Biochemist: What is the starting design, and how does it sit on its target?

Structural biologist: It is a 92-residue minibinder against a nuclear transport factor 2 family protein from Actinomycetota. Every structure and binding outcome here comes from computational prediction, with nothing measured experimentally.

Biochemist: The target sequence is: MSEQNVQLFQKAYDAFNRRDVEANLALMDDDVEGVPRVAAIESSYHGHEGTRRWWKDLLDAFPDMTAEVGEVRELGDVTVGAVHLRGRGAGSDIPSDQRVWQVCRWRHGKCIWWGIFDAQDEALKAVGLGE

The starting binder is: MVSEEDKKALEEFFSAIKESLESGLEFEEVKEVLKKAYEYFFKEGISLNAEFNPEKKFYYVLLSTKKKSLSAKVYKGSDFEKILEKALKVLE

Structural biologist: The binder uses its second helix and three strands. The helix lies along the target's Gly91 to Pro95 stretch. The first strand hydrogen-bonds to the target backbone from Gly91 to Asp97, the second rests against target Leu58, Ala61, Phe62 and Gln98, and the third forms backbone hydrogen bonds with target Ala39 and Asp118. Binder Lys56 and Lys73 form salt bridges with target Asp57. This is our initial working design, against which a candidate is judged.

Biochemist: What does Tyr38Val do in the binder's second helix?

Structural biologist: It gives a poorer predicted binder. Tyr38 lies against target Ile94 and Pro95, and with valine the binder cannot be placed reliably. Aromatic rings stack well on proline, and valine is probably too short to cover that patch.

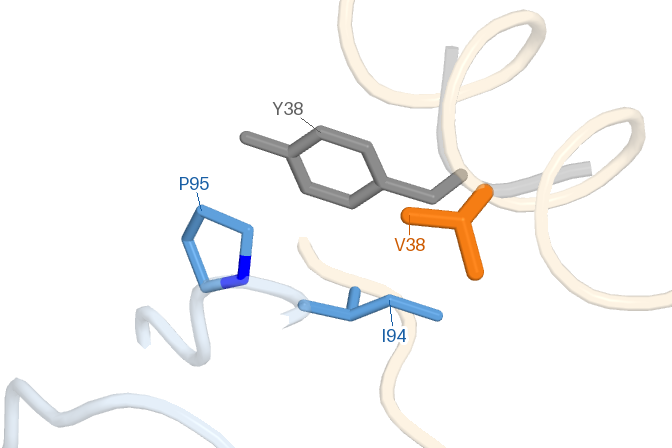
Tyr38Val, overlaid on the earlier pose, near target Ile94 and Pro95, with the old side chain gray, the new one orange and target residues blue. The close-ups each come from a single predicted structure, whose polar contacts are dashed; the text goes by what most predictions agree on, which may be fewer bonds.

Biochemist: And Ala72Phe, in the third strand?

Structural biologist: This candidate is a poorer predicted binder. Ala72 only grazes target Val38 and Ala39, and phenylalanine leaves the binding arrangement uncertain. The ring may be too bulky for this spot.

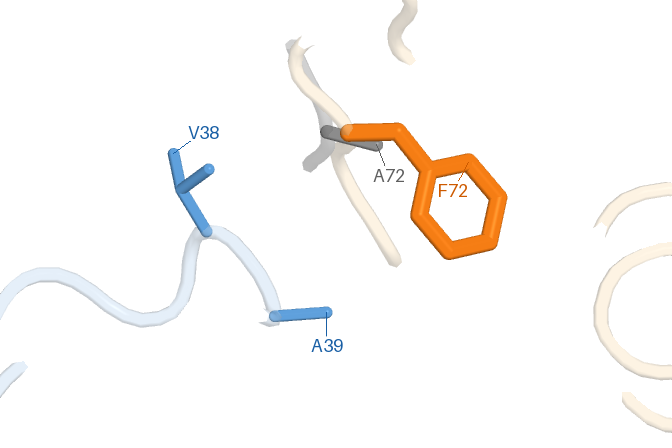
Ala72Phe beside target Val38 and Ala39.

Biochemist: How does Leu62His fare in the second strand?

Structural biologist: The result is a far poorer predicted binder. Leu62 nestles against target Phe62 and Gln98, whereas the histidine version finds no dependable position. A polar ring is likely a bad substitute for leucine next to that phenylalanine.

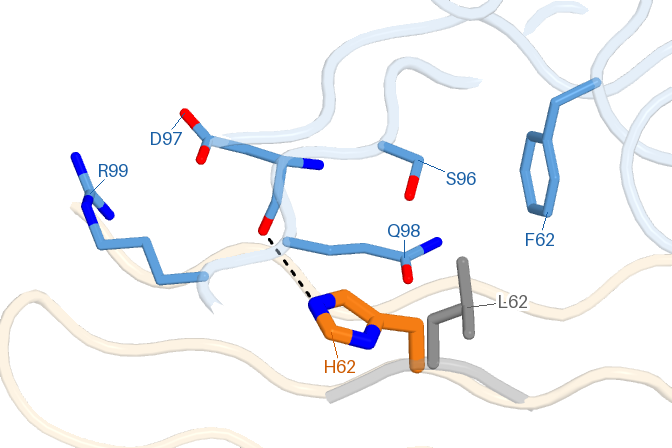
Leu62His with target Phe62 and Ser96 to Arg99.

Biochemist: What about Ser71Ile, in the third strand?

Structural biologist: That is a better predicted binder, and it becomes the working design. Ser71 offers just a backbone hydrogen bond to target Ala39. Isoleucine keeps it and adds side-chain contact with target Val38 and Gln98, though binder Lys73 loses touch with Val38. The gain plausibly comes from burying nonpolar surface with a branched residue that suits a strand.

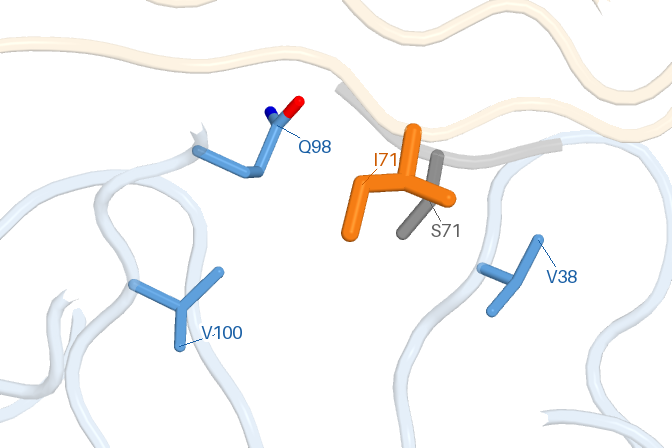
Ser71Ile among target Val38, Gln98 and Val100.

Biochemist: What happens with Tyr38Arg?

Structural biologist: Arginine makes a much poorer predicted binder. The tyrosine's contact with target Ile94 and Pro95 gives way to an unresolved placement. As valine also does worse, I infer that neither length nor greasiness alone replaces the ring.

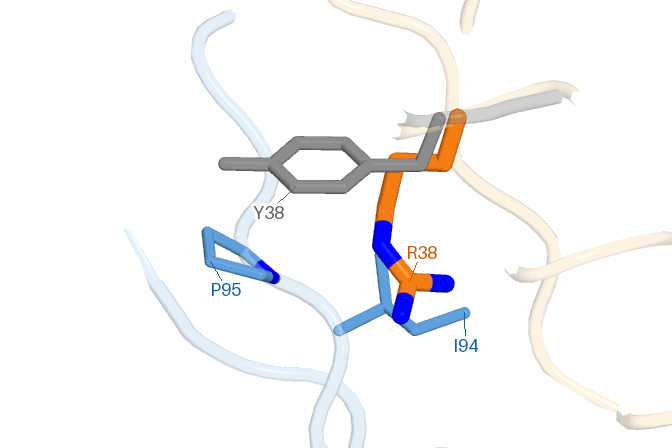
Tyr38Arg, overlaid on the earlier pose, near target Ile94 and Pro95.

Biochemist: And Ala50Leu, in the first strand?

Structural biologist: We get a far poorer predicted binder. Ala50 has only a glancing contact with target Ser92, yet with leucine no trustworthy complex emerges. The contacts don't explain this, though leucine might disturb the binder's own packing.

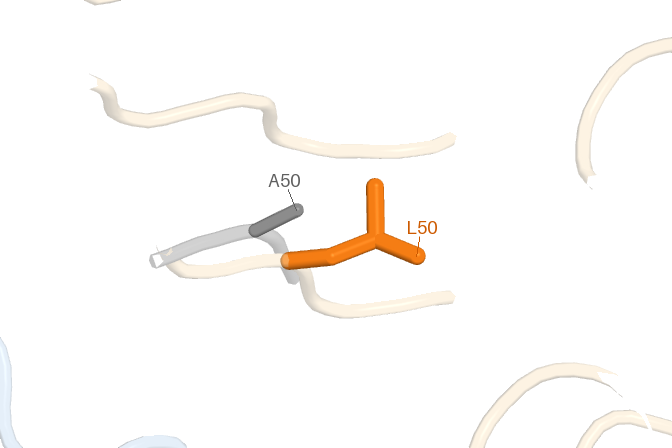
Ala50Leu, with no target residue near enough to draw.

Biochemist: How does Ala72Ile compare?

Structural biologist: It is a poorer predicted binder than the working design. Alanine brushes target Ala39, while isoleucine makes no consistent contact. Binder Tyr60 gains target Val38, but binder Ile71 loses Gln98. The extra bulk seems to shift its neighbors without contributing anything itself.

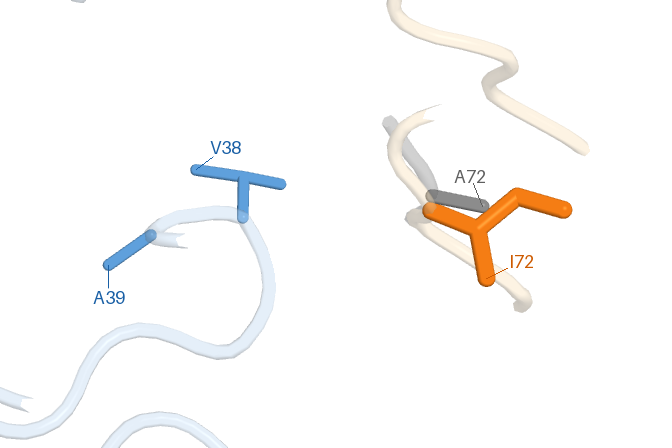
Ala72Ile beside target Val38 and Ala39.

Biochemist: What comes of Lys68Gly, in the loop before the third strand?

Structural biologist: A poorer predicted binder comes of it. Lys68 skims target Trp101, Asp118 and Ala119, and glycine only Asp118. Binder Ser69 loses its backbone hydrogen bond with Asp118, although binder Tyr60 gains contact with target Phe62 and binder Ser64 bonds to the target's Asp97 backbone. Glycine may loosen the loop that positions Ser69.

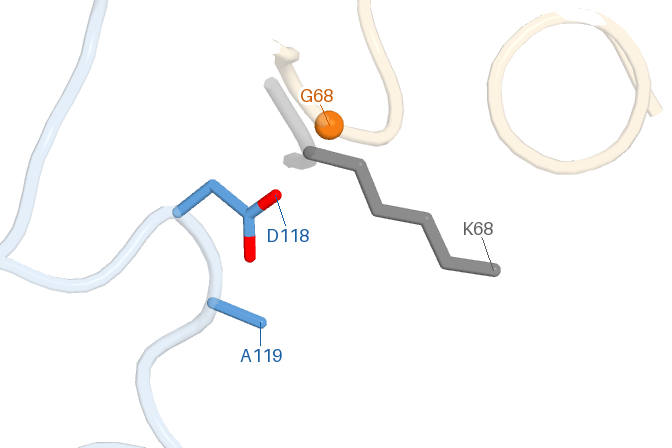
Lys68Gly near target Asp118 and Ala119.

Biochemist: And Glu51Tyr, in the first strand?

Structural biologist: This one is a far poorer predicted binder. Glu51 lies along target Gly89 to Gly91 and hydrogen-bonds to the backbone of Ala90, Gly91 and Ser92, as well as the Ser92 side chain. With tyrosine, the docking is uncertain. A carboxylate can accept hydrogen bonds from several directions, which a bulky phenol presumably cannot match.

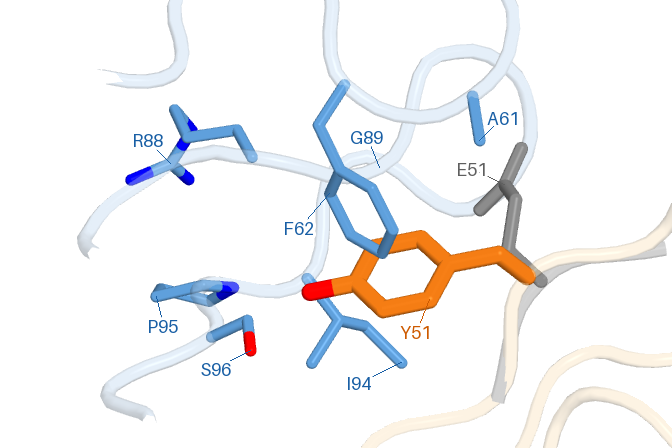
Glu51Tyr, overlaid on the earlier pose, with target Ala61, Phe62, Arg88, Gly89 and Ile94 to Ser96.

Biochemist: What does Lys31Leu do in the second helix?

Structural biologist: It yields a better predicted binder, so it joins Ile71 in the working design. Both side chains rest on target Ser92, and binder Lys73 regains target Val38. The contacts change little, but leucine may supply the same packing without bringing a charge to the interface.

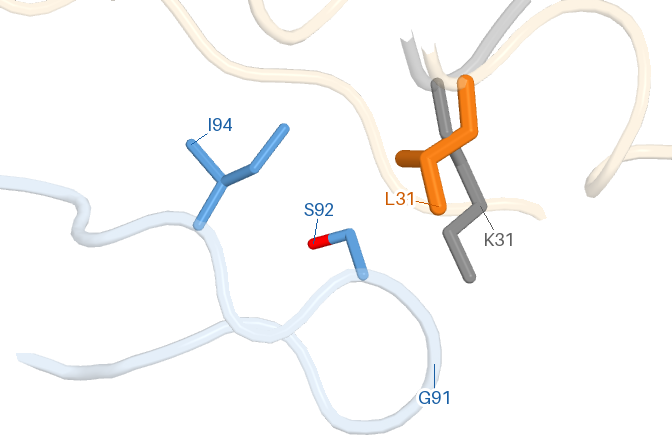
Lys31Leu near target Gly91, Ser92 and Ile94.

Biochemist: And Leu31Ala at that same position?

Structural biologist: With alanine, the candidate is a much poorer predicted binder. Leucine reaches target Ser92, while the alanine version has no well-defined placement. A methyl group probably cannot span the gap.

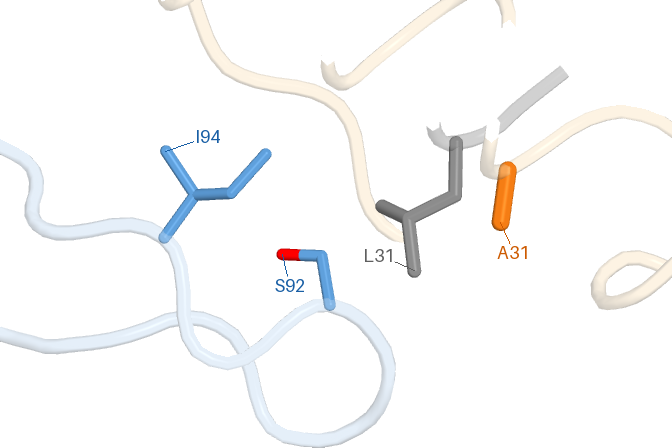
Leu31Ala near target Ser92 and Ile94.

Biochemist: What about Leu31Trp?

Structural biologist: Tryptophan gives a poorer predicted binder. It keeps target Ser92 and adds Ile94, while binder Asn49 gains a hydrogen bond to target Ser96 and binder Lys73 leans on target Asp57. However, Asn49 stops packing against Ile94, and binder Glu51 against target Ala90 and Gly91. The large ring seems to crowd the first strand, suggesting that a medium-sized nonpolar residue fits best.

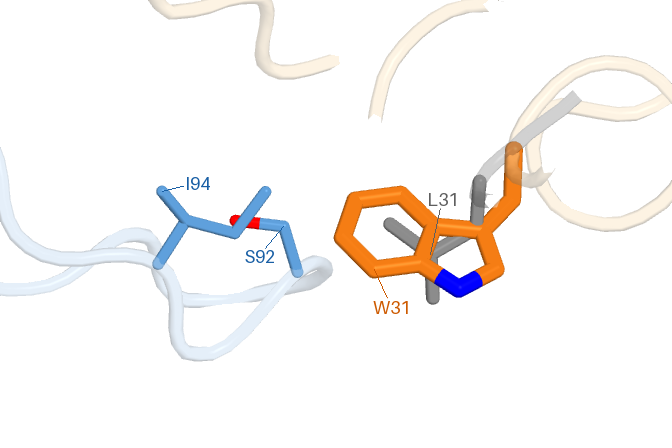
Leu31Trp near target Ser92 and Ile94.

Biochemist: How does Ile71Tyr turn out?

Structural biologist: It is a far poorer predicted binder. Tyrosine keeps the backbone bond to target Ala39 but trades Gln98 for Val38 and Trp54, and binder Tyr60 gains a bond to the target's Asp57 backbone. Meanwhile, hydrogen bonds vanish between binder Asn49 and target Ile94 and between binder Leu63 and target Gln98, and binder Lys73 loses Val38. The ring may wedge the binder away from the target's strand.

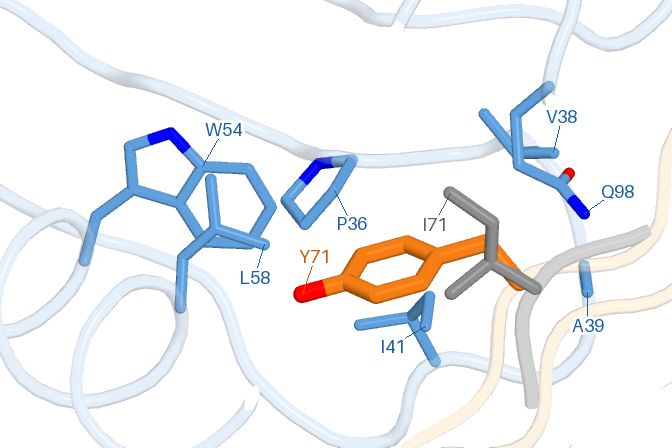
Ile71Tyr among target Val38, Ala39, Ile41, Trp54, Leu58 and Gln98.

Biochemist: And Lys35Leu, in the second helix?

Structural biologist: That mutation produces a far poorer predicted binder. Lys35 lies against target Ile94, but leucine holds no lasting contact. Binder Glu51 also loses its bond to the target's Ala90 backbone, and binder Lys73 slips off target Val38. Lysine's long, flexible chain probably reaches where leucine cannot.

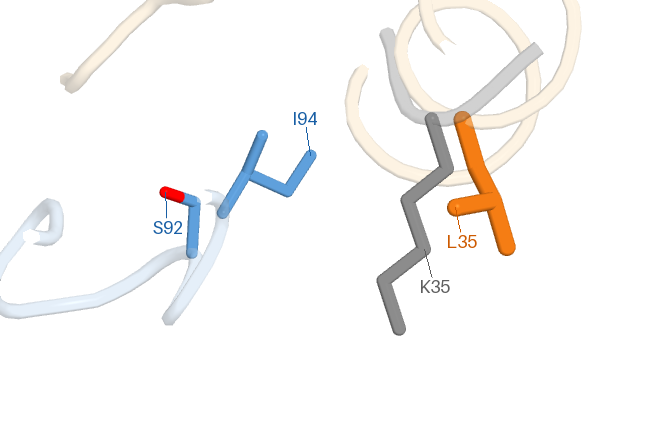
Lys35Leu near target Ser92 and Ile94.

Biochemist: What is the effect of Asn49Ala, in the first strand?

Structural biologist: The candidate is a better predicted binder and takes over as the working design. Asn49 touches target Ile94 and hydrogen-bonds to its backbone. Alanine gives up that bond but fits against target Phe62, Ile94 and Ser96. Binder Lys73 exchanges target Val38 for closer contact with Asp57, binder Asp79 meets target Ile41, and binder Leu70 and Ile71 lose target Gln98. A small nonpolar group apparently suits this recess more than an amide does.

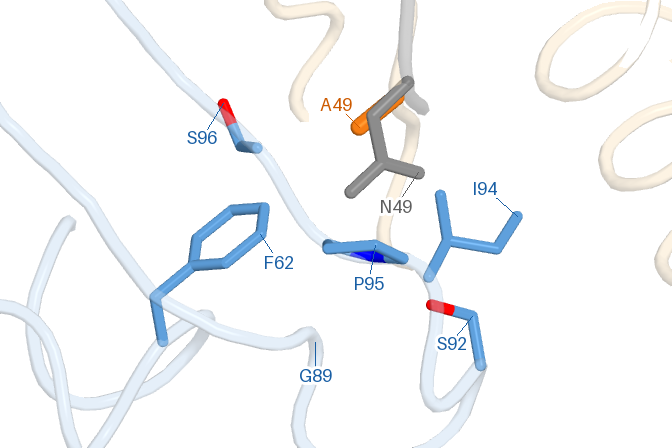
Asn49Ala among target Phe62, Gly89, Ser92 and Ile94 to Ser96.

Biochemist: What about Ala72Leu?

Structural biologist: Leucine there makes a poorer predicted binder. Like alanine, it scarcely reaches target Ala40. Binder Glu51 loses target Phe62, and target Asp57 loses both its salt bridge with binder Lys56 and its contact with binder Tyr60. Since phenylalanine and isoleucine also do worse, this position probably needs to stay small.

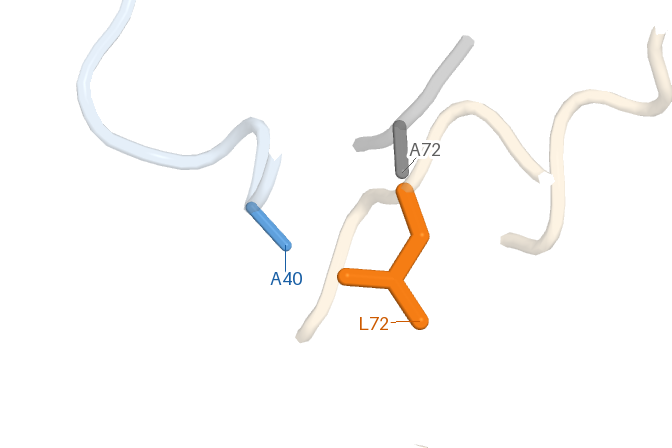
Ala72Leu beside target Ala40.

Biochemist: And Lys67Val, in the loop before the third strand?

Structural biologist: Here we have a much poorer predicted binder. Lys67 is only lightly in touch with target Trp101, Asp118 and Ala119, yet valine leaves the complex ill-defined. Such faint contacts don't account for that, though loop shape or the charge near Asp118 could matter.

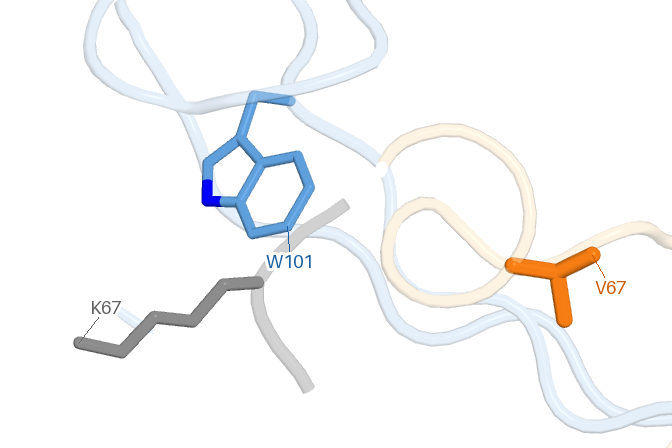
Lys67Val, overlaid on the earlier pose, near target Trp101.

Biochemist: How does Ala50Val fare?

Structural biologist: Valine gives a better predicted binder, and the working design keeps it. Either residue hydrogen-bonds through its backbone to target Ser92. Binder Leu70 recovers its backbone bond to target Gln98 and binder Lys73 moves from packing against target Asp57 back to Val38, while binder Asp79 leaves target Ile41. The benefit looks indirect: valine favors strands and may steady this one without leucine's bulk, although leucine appears only in an earlier background.

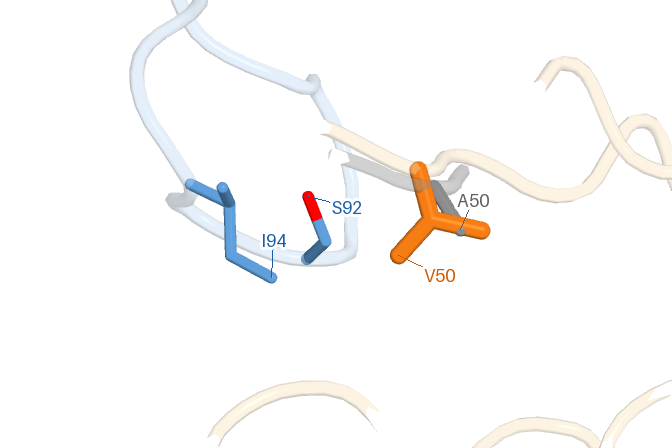
Ala50Val near target Ser92 and Ile94.

Biochemist: Which design is best overall?

Structural biologist: The one combining Lys31Leu, Asn49Ala, Ala50Val and Ser71Ile. It is a far better predicted binder than the starting design, with a confidently modelled interface.

Its sequence is: MVSEEDKKALEEFFSAIKESLESGLEFEEVLEVLKKAYEYFFKEGISLAVEFNPEKKFYYVLLSTKKKSLIAKVYKGSDFEKILEKALKVLE

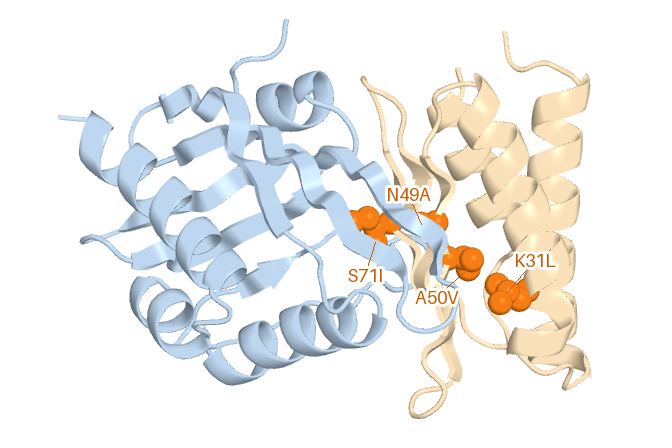
The whole final complex, with the target pale blue, the binder pale orange and side chains that differ from the start as orange spheres.

Biochemist: So what does this target want from a binder?

Structural biologist: The predictions favor close coverage of the target's Gly89 to Arg99 stretch. On the binder's helix, that means a medium-sized nonpolar residue at 31 against target Ser92, a long lysine at 35 reaching Ile94, and an aromatic ring at 38 over Ile94 and Pro95. In the binder's strands, they favor alanine at 49 and leucine at 62 beside target Phe62, valine at 50, glutamate at 51 bonding to the target's Ala90 to Ser92 loop, and isoleucine at 71 against target Val38.

The modelled interface also rests on backbone hydrogen bonds to target Ala39, Gln98 and Asp118, and on salt bridges from binder Lys56 and Lys73 to target Asp57, though mutations do not probe those lysines directly.

As for what to avoid, the predictions argue against large rings at binder positions 31, 51 and 71, alanine at 31, leucine at 35 or 50, valine or arginine at 38, histidine at 62, and added bulk at 72. They also favor leaving the binder's loop lysines at 67 and 68 in place, however faint their contacts look.